User: The target is a histidine kinase from Gammaproteobacteria, possibly just one domain: MKKYLKILLPICLAAATPATMAAEKSFSLSGNVALTSDYIFRGVSQSNEKMAIQGGFDYEHKKGFYGGIWSSNVSSALYNGSGIETDLYFGFKGKFSSNFEYDVGFIEYSYPGSSPSTDYDEVYFGVSYKSFSAKYYAGVDAGNDELGDYFEVGYDLGLPKGFSVGFHVGDWDAVTATGDYTDYKISLARKFGGFDFELSYTDTDIKNDKLAEDRFVLTISKSL

The starting nanobody, numbered sequentially along its chain like the target, is: QVQLVESGGGLVQAGASLRLSCAASGSISIKVFTQFGWYRQAPGKQRELVAAIDFFRGITNYADSVKGRFTISRDRAKNMVYLQMNSLKPEDTAVYYCNFIEVDSDDEEVSWGQGTQVTVSS

The predicted pose of the binder on its target:
């Protein structure tokens, strides 16, 4: 069972090529949809504590390269007038061994209609070993600033009857200690009736920011 | 409750450089959705964005008229924001204001400085 336990795995749409269609199964195409009570990104609400509908498409080639697109509604008050986030990503996945996997890629978070723009790019590298995962993200911008970075570790444990428990800790490095923060998440998930249900509890050590306070989040999703 | 103080304005000749500084003082609670910006207003014109920077991520934005000539930067340790203005033109003459925007849930707080005059003579 493959578990890049990070569900934040961005997901993608891809076009099939005529040559690979003749070879069948050189690639897979998939989709996803979700409804969440609050879009939490690295411990912080992106939807101003409101519900979000999310989804995307993924292309994955047997040799390990992948690409995709993912979207969610976001608060226009938080994103300079944009009500939607659209992410474009691509990368490579592989295995060091049967239990030891890696993921290297690039993601662009775009917010069409934002002014000034709030678009943001990251490169990332992740590894997983059995139930454990770790992933590092670095902000990139052609020709100017050193951007912040983010490091997360996770542990996911499968249980009988489609249940699972997840643990997550992430650390945002904003260059100075006064801008750094840590986010935390504990989750309980179950596959049932063709849907994935997740109840999570998230928190951060940020003070005086309502969007970063602790909360419960309920998410219902489905792979297509 | 946040006070913003601009400095560094003045009279210069076309082609010269100038560096503006904006210091934030008072009790500052840094939020994830925080942005600093430089705006300018020439006589008879509306205030326009010149440059903006996201406080946590460092994402920068510039008006087309200043791209390649102006650079916004920050000193996160001191809560200071700078505007380096190179290759100044008479069209850059304006009062320059810095601002500070935070969004927390449905509340948006905007603070403005008093402005600093930049005059570019031909």
């Amino acid at each position: 069972m493959k578990k890049y336990l990070k569900i934040l795995l961005p997901i993608c749409l891809a076009a099939a090529t005529p040559a690979t269609m003749a070879a069948e199964k050189s690639f897979s195409l998939s989709g996803n949809v979700a409804l969440t009570s609050d879009y939490i990104f690295r411990g912080v609400s992106q939807s101003n504590e409101k519900m979000a509908i999310q989804g995307g498409f993924d292309y994955e080639h047997k040799k390990g390269f992948y690409g995709g697109i993912w979207s969610s509604n976001v608060s226009s008050a938080l994103y300079n007038g944009s009500g939607i986030e659209t992410d474009l990503y691509f990368g490579f996945k592989g295995k060091f061994s049967s239990n030891f996997e890696y993921d290297v890629g690039f993601i662009e978070y775009s917010y069409p209609g934002s002014s000034p723009s709030t678009d943001y790019d990251e490169v990332y590298f992740g590894v997983s070993y059995k139930s454990f995962s770790a992933k590092y993200y670095a902000g990139v911008d052609a020709g100017n600033d050193e951007l912040g970075d983010y490091f997360e570790v996770g542990y996911d444990l499968g249980l009988p009857k489609g249940f699972s428990v997840g643990f997550h800790v992430g650390d945002w490095d904003a260059v100075t200690a006064t801008g750094d923060y840590t986010d935390y998440k504990i989750s309980l998930a179950r596959k049932f009736g063709g849907f994935d249900f997740e109840l999570s509890y998230t928190d951060t050590d940020i003070k005086n920011d309502k969007l970063a306070e602790d909360r419960f989040v309920l998410t219902i999703s489905k792979s297509l | 409750q946040v006070q913003l103080v601009e400095s560094g304005g003045g009279l210069v000749q076309a082609g010269a450089s100038l560096r503006l500084s904006c210091a934030a003082s008072g009790s500052i609670s840094i939020k994830v959705f925080t942005q600093f910006g430089w705006y300018r207003q020439a006589p008879g014109k509306q205030r326009e964005l010149v440059a903006a920077i996201d406080f946590f991520r460092g994402i920068t934005n510039y008006a087309d008229s200043v791209k390649g000539r102006f650079t916004i930067s920050r000193d996160r340790a001191k809560n200071m924001v700078y505007l380096q203005m190179n290759s100044l033109k008479p069209e850059d003459t304006a009062v320059y204001y810095c601002n500070f925007i935070e969004v927390d849930s449905d509340d948006e707080e905007v603070s403005w400085g008093q402005g600093t005059q930049v005059t570019v003579s031909s």

Where does it sit?

Reply: All structures and outcomes here are computed predictions, not measurements. The nanobody's CDR1 loop meets target Val44, Leu78, Tyr79, Asp209 and Leu211. CDR2 reaches the target's aromatic Tyr120 and Trp172, while CDR3 lies by target Asn48, Ala77 and Lys210.

User: What happens with phenylalanine in place of the binder's Asp54 and asparagine in place of its Phe55?

Reply: The predicted effect is positive, and this becomes the working design. Neither old residue holds a steady contact. Phe54 now rests against target Tyr79 and Thr118, while Asn55 meets target Ala177 and forms a backbone-to-backbone hydrogen bond with Thr178. Either replacement could explain the gain.

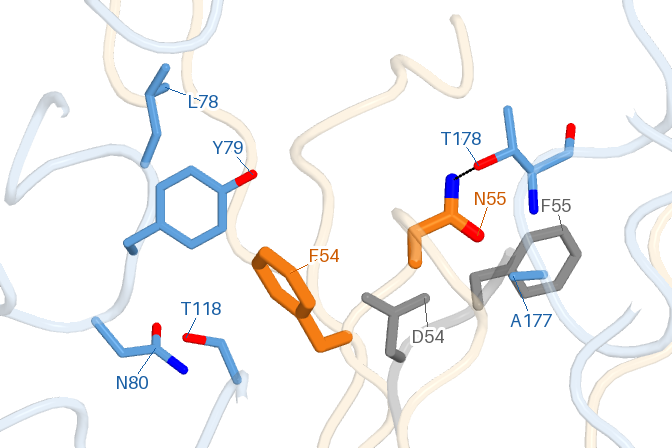
Binder Phe54 and Asn55 (orange, old side chains gray) with target Tyr79, Thr118 and Thr178 (blue). These views use one predicted model apiece and draw its polar contacts as dashes; the text follows the consensus of the predictions, so the two can differ.

User: And tryptophan in place of Phe33, serine in place of Phe54 and histidine in place of Thr60?

Reply: This is predicted to bind far worse. It removes both phenylalanines touching target Tyr79, whereas Thr60 only grazes target Asn144. The variant cannot be placed reliably, so its contacts are unknown.

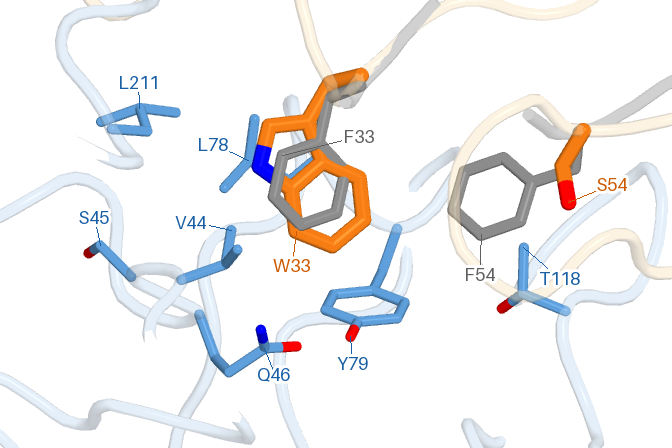
Replacements Trp33 and Ser54, with target Leu78, Tyr79 and Thr118.

User: What about methionine in place of Phe54, alanine in place of Gly58 and proline in place of Ile59?

Reply: Predicted affinity decreases. Met54 keeps target Thr118 but loses Tyr79. Ala58 reaches target Thr118, which Pro59 gives up for Asp119 and Asp141. Losing the ring, or stiffening the loop, may outweigh the additions.

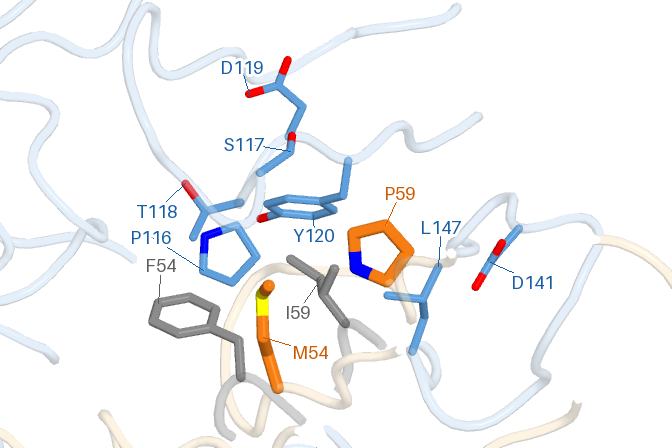
Replacements Met54 and Pro59, with target Thr118, Asp119 and Tyr120.

User: Glycine in place of Phe33 and valine in place of Phe54?

Reply: The pair comes out far behind in the prediction, with no dependable placement. Glycine has no side chain and valine a short one, so they probably cannot cover target Leu78 and Tyr79 as the rings do.

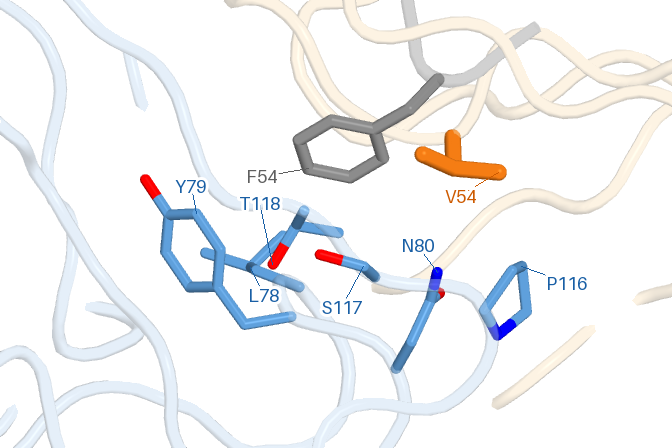
Replacement Val54, with target Tyr79 and Thr118.

User: How about aspartate in place of Phe54, glutamate in place of Ile59 and lysine in place of Thr60?

Reply: The predicted effect is strongly negative. Lys60 settles against target Asn144, but the acids give up the packing against target Tyr79 and Tyr120. Carboxylates are costly to take out of water and probably suit this aromatic surface poorly.

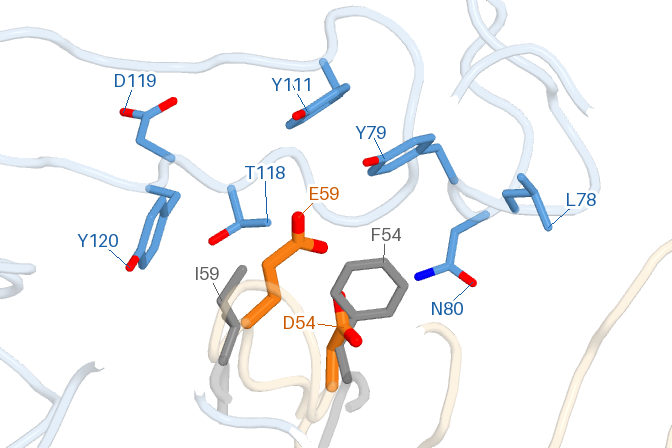
Replacements Asp54 and Glu59, with target Tyr79, Thr118 and Tyr120.

User: What does a round with tyrosine in place of Lys31 and isoleucine in place of Gln35 give?

Reply: Predicted affinity decreases sharply. Tyr31 still touches target Asp209 but lacks lysine's complementary charge, and Ile35 cannot make glutamine's hydrogen bond to target Asn80. Binder Asp106 also loses its salt bridge to target Lys210. Any of these polar losses may contribute.

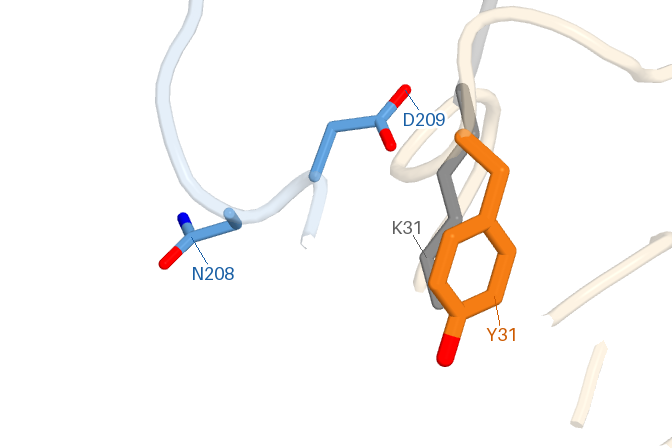
Replacement Tyr31, with target Asn208 and Asp209.

User: Aspartate in place of Phe54, with phenylalanine in place of Ile59?

Reply: It is predicted to bind much worse. Phe59 keeps isoleucine's partners and adds target Tyr79, Tyr111 and Asp119, but Asp54 finds no lasting partner, and binder Arg57 leaves target Trp172. A ring at 59 apparently cannot compensate.

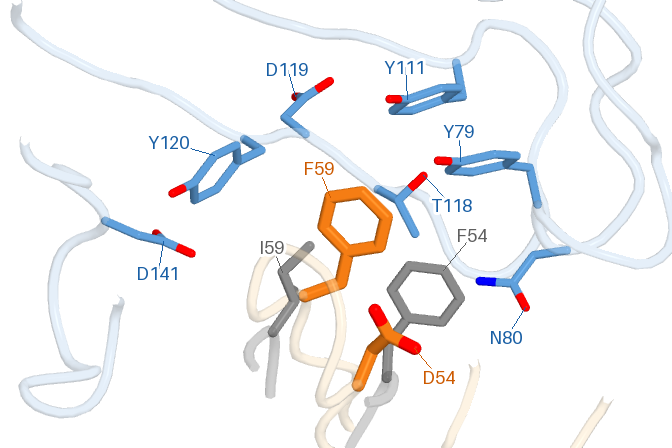
Replacements Asp54 and Phe59, with target Tyr79, Tyr111 and Tyr120.

User: And histidine in place of Val32, with isoleucine in place of Arg57?

Reply: This comes out far behind in the prediction. In the working design, Val32 touches target Val44, while Arg57 lies against target Phe41, Tyr120 and Trp172 and hydrogen-bonds to Tyr111. Isoleucine may lack the reach for those rings, but the variant's position is too uncertain to tell.

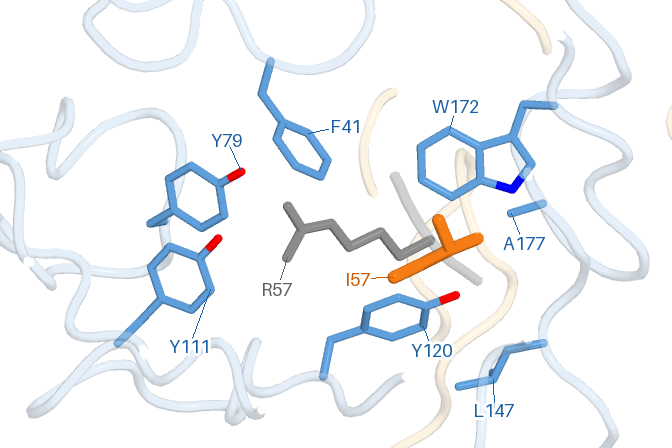
Replacement Ile57, overlaid on the working design's pose, with target Phe41, Tyr111 and Trp172.

User: What of tryptophan in place of Asn55, valine in place of Arg57 and isoleucine in place of Ser105?

Reply: The predicted effect is large and negative. Trp55 loses asparagine's hold on target Ala177 and Thr178, and Val57 retains only target Trp172. Ile105 lies against target Asn48 and Glu49 without serine's hydrogen bonds. Extra hydrophobicity seems no substitute for fit.

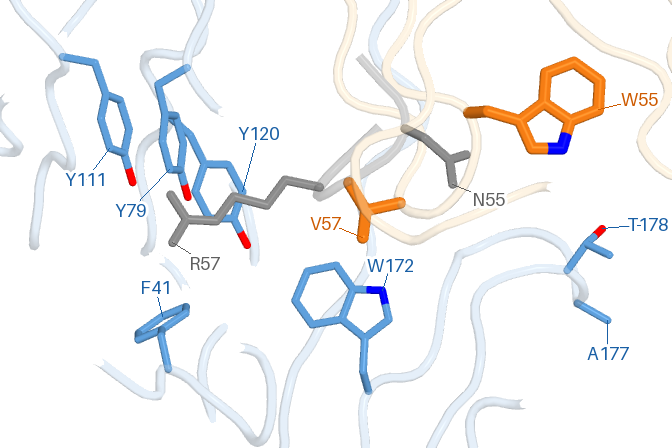
Replacements Trp55 and Val57, with target Tyr120, Trp172 and Thr178.

User: Tyrosine in place of Ile59, aspartate in place of Asn61 and serine in place of Val103?

Reply: This round is predicted to bind worse, and the contacts do not clearly say why. Tyr59 keeps target Thr118 and Tyr120, Asp61 still bonds to the target's Ser117 backbone, and Ser103 bonds to its Ala77 backbone. Lost CDR3 contacts with target Glu49 and Lys210 might matter.

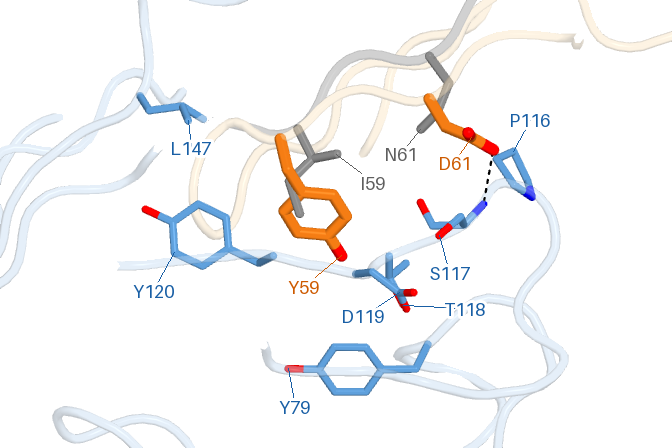
Replacements Tyr59 and Asp61, with target Ser117, Thr118 and Tyr120.

User: How do histidine in place of Asn55, glutamine in place of Phe56 and threonine in place of Asp104 fare?

Reply: Predicted affinity decreases. His55 keeps asparagine's partners, and position 104 has little contact either way. The likelier cause is Gln56, which only skims the surface where phenylalanine presses against target Phe41 and Trp172.

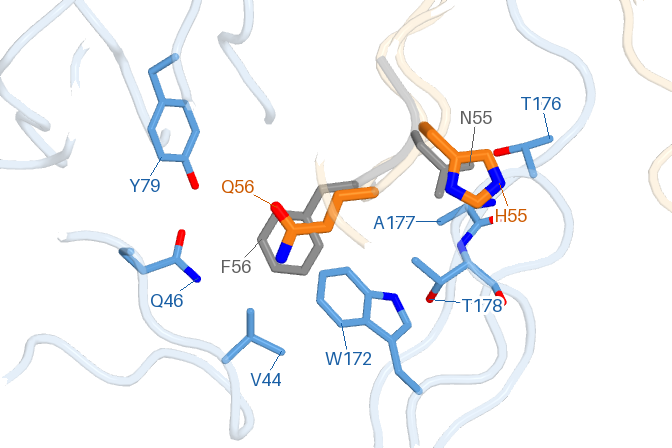
Replacements His55 and Gln56, with target Trp172, Ala177 and Thr178.

User: Histidine in place of Lys31 and tryptophan in place of Phe33?

Reply: They come out far behind in the prediction. Both keep the old partners and add hydrogen bonds to the target backbone, at Asn208 and Ser45 respectively. However, binder Phe54 slips off target Tyr79, and binder Asn61 loses its bond to target Ser117. The larger ring may unsettle the interface, or lysine's charge may be missed.

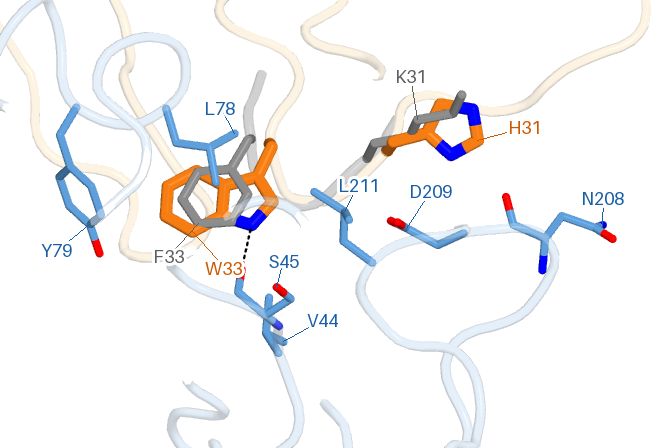
Replacements His31 and Trp33, with target Ser45, Tyr79 and Asp209.

User: What about threonine in place of Phe54 and glutamine in place of Asp106?

Reply: The predicted effect is negative. Neither new residue engages steadily, so the packing against target Tyr79 and Thr118 disappears, as does the salt bridge to target Lys210. Both losses plausibly count.

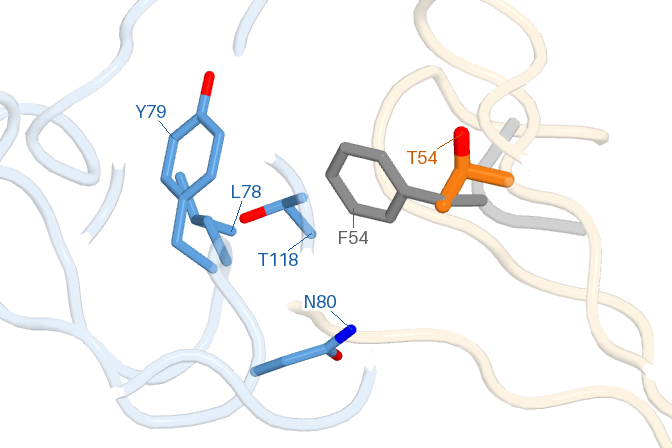
Replacement Thr54, with target Tyr79 and Thr118.

User: And tryptophan in place of both Phe56 and Arg57?

Reply: Predicted affinity increases, and both join the working design. Trp56 keeps target Phe41 and Trp172, adds Val44, and both touches and hydrogen-bonds to Tyr79. Trp57 nestles among target Phe41, Tyr109, Tyr111, Tyr120 and Trp172, trading arginine's hydrogen bond to Tyr111 for one to the Thr118 backbone. Tryptophan offers a broad ring and a hydrogen-bond donor, which likely suits this aromatic cluster, though the two contributions cannot be separated.

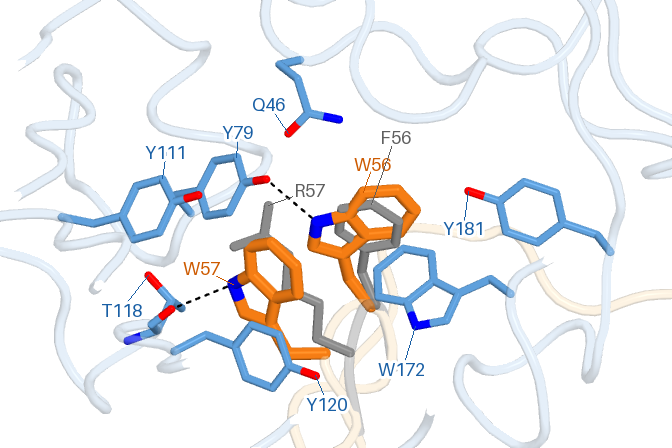
Replacements Trp56 and Trp57, with target Tyr79, Tyr111, Tyr120 and Trp172.

User: Threonine in place of Ile30, with leucine in place of both Phe33 and Phe54?

Reply: This is predicted to bind far worse than the new working design. The nanobody shifts: Thr30 leaves target Ala177, Leu33 loses target Leu78, Tyr79 and Leu211, and Leu54 trades target Tyr79 for Pro116. Leucine is hydrophobic too, so ring size and shape may be what matter.

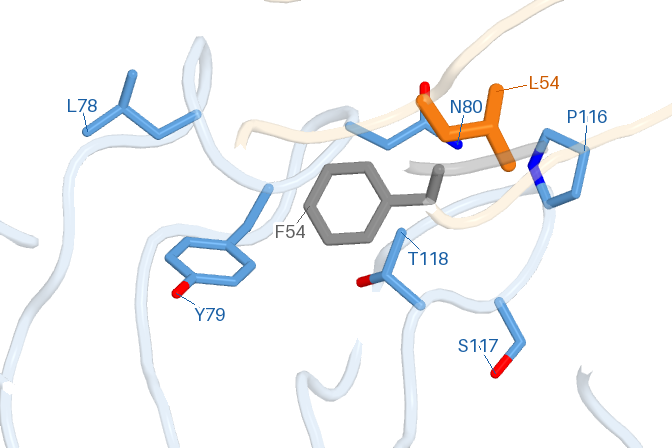
Replacement Leu54, with target Tyr79, Pro116 and Thr118.

User: What follows from alanine in place of Val32 and methionine in place of Gly58?

Reply: The variant comes out behind in the prediction. Ala32 keeps the backbone hydrogen bond to target Asp209 but loses valine's packing there and at Ile206. Met58 reaches target Val175 through Ala177, but glycine's backbone bond to target Asn144 goes, and binder Phe54 leaves target Tyr79. The added bulk may displace CDR2.

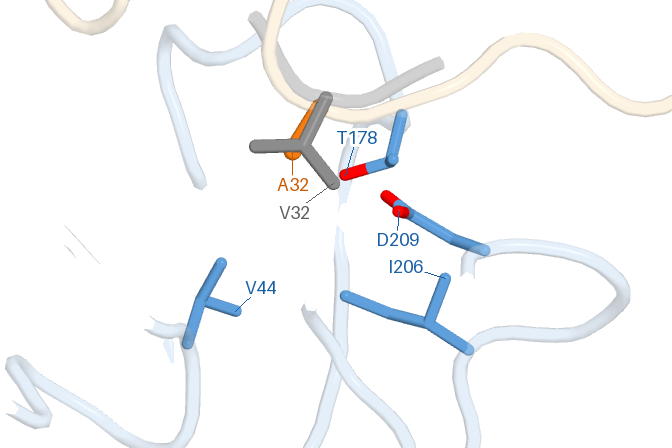
Replacement Ala32, with target Ile206 and Asp209.

User: And lysine in place of Ile101, glycine in place of Ser105 and valine in place of Glu108?

Reply: This is predicted to bind better, and all three are carried forward. Position 101 has no stable contact before or after, and Gly105 preserves the backbone bond to target Asn48. Val108 sits against target Ala77, which glutamate only brushes. That nonpolar match may help, but CDR1 loses some contacts, so the explanation is incomplete.

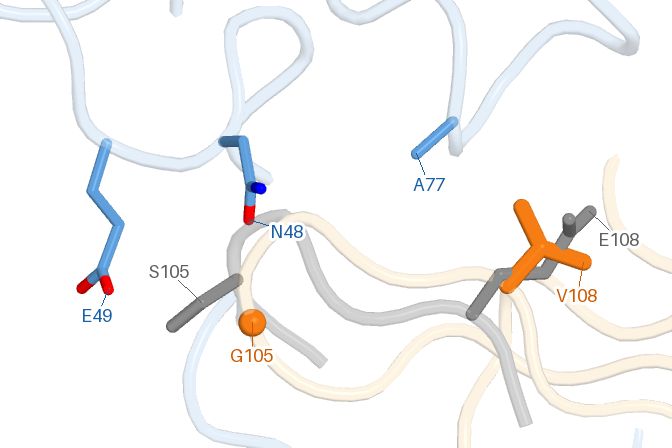
Replacements Gly105 and Val108, with target Asn48, Glu49 and Ala77.

User: Which design is best overall?

Reply: The one carrying Phe54, Asn55, Trp56, Trp57, Lys101, Gly105 and Val108. It is predicted to bind far better than the start, with a confidently modelled interface.

Its sequence is: QVQLVESGGGLVQAGASLRLSCAASGSISIKVFTQFGWYRQAPGKQRELVAAIFNWWGITNYADSVKGRFTISRDRAKNMVYLQMNSLKPEDTAVYYCNFKEVDGDDVEVSWGQGTQVTVSS

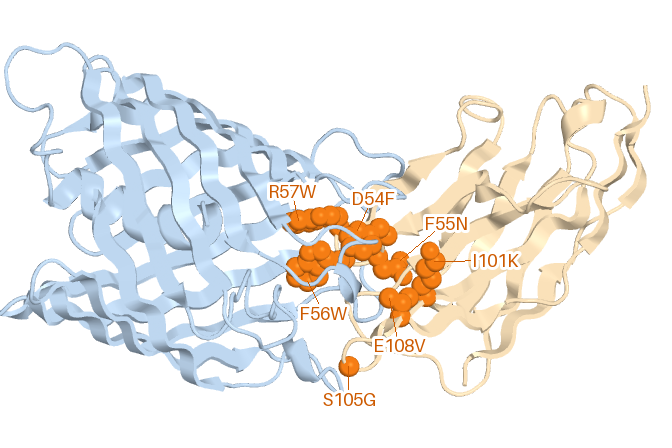
The final complex, target pale blue and binder pale orange, with side chains changed from the start as orange spheres.

User: So what does this target want from a binder?

Reply: The predictions favor an aromatic core: phenylalanines at binder positions 33 and 54 against target Tyr79, and tryptophans at 56 and 57 against target Phe41, Trp172 and the nearby tyrosines. Around it, they favor nonpolar binder Ile59 by target Tyr120, and binder Val103 and Val108 by target Ala77. At the polar rim, binder Lys31 and the Val32 backbone meet target Asp209, while binder Gln35, Asn61 and Asp106 pair with target Asn80, the Ser117 backbone and Lys50, respectively.

They disfavor nonaromatic residues at binder position 54, larger or smaller ones at 33, short branched ones at 57 and added bulk at 58. Since every round combines replacements, these preferences are inferences. New contacts alone do not ensure a predicted gain, and every variant that parts binder position 54 from target Tyr79 comes out behind.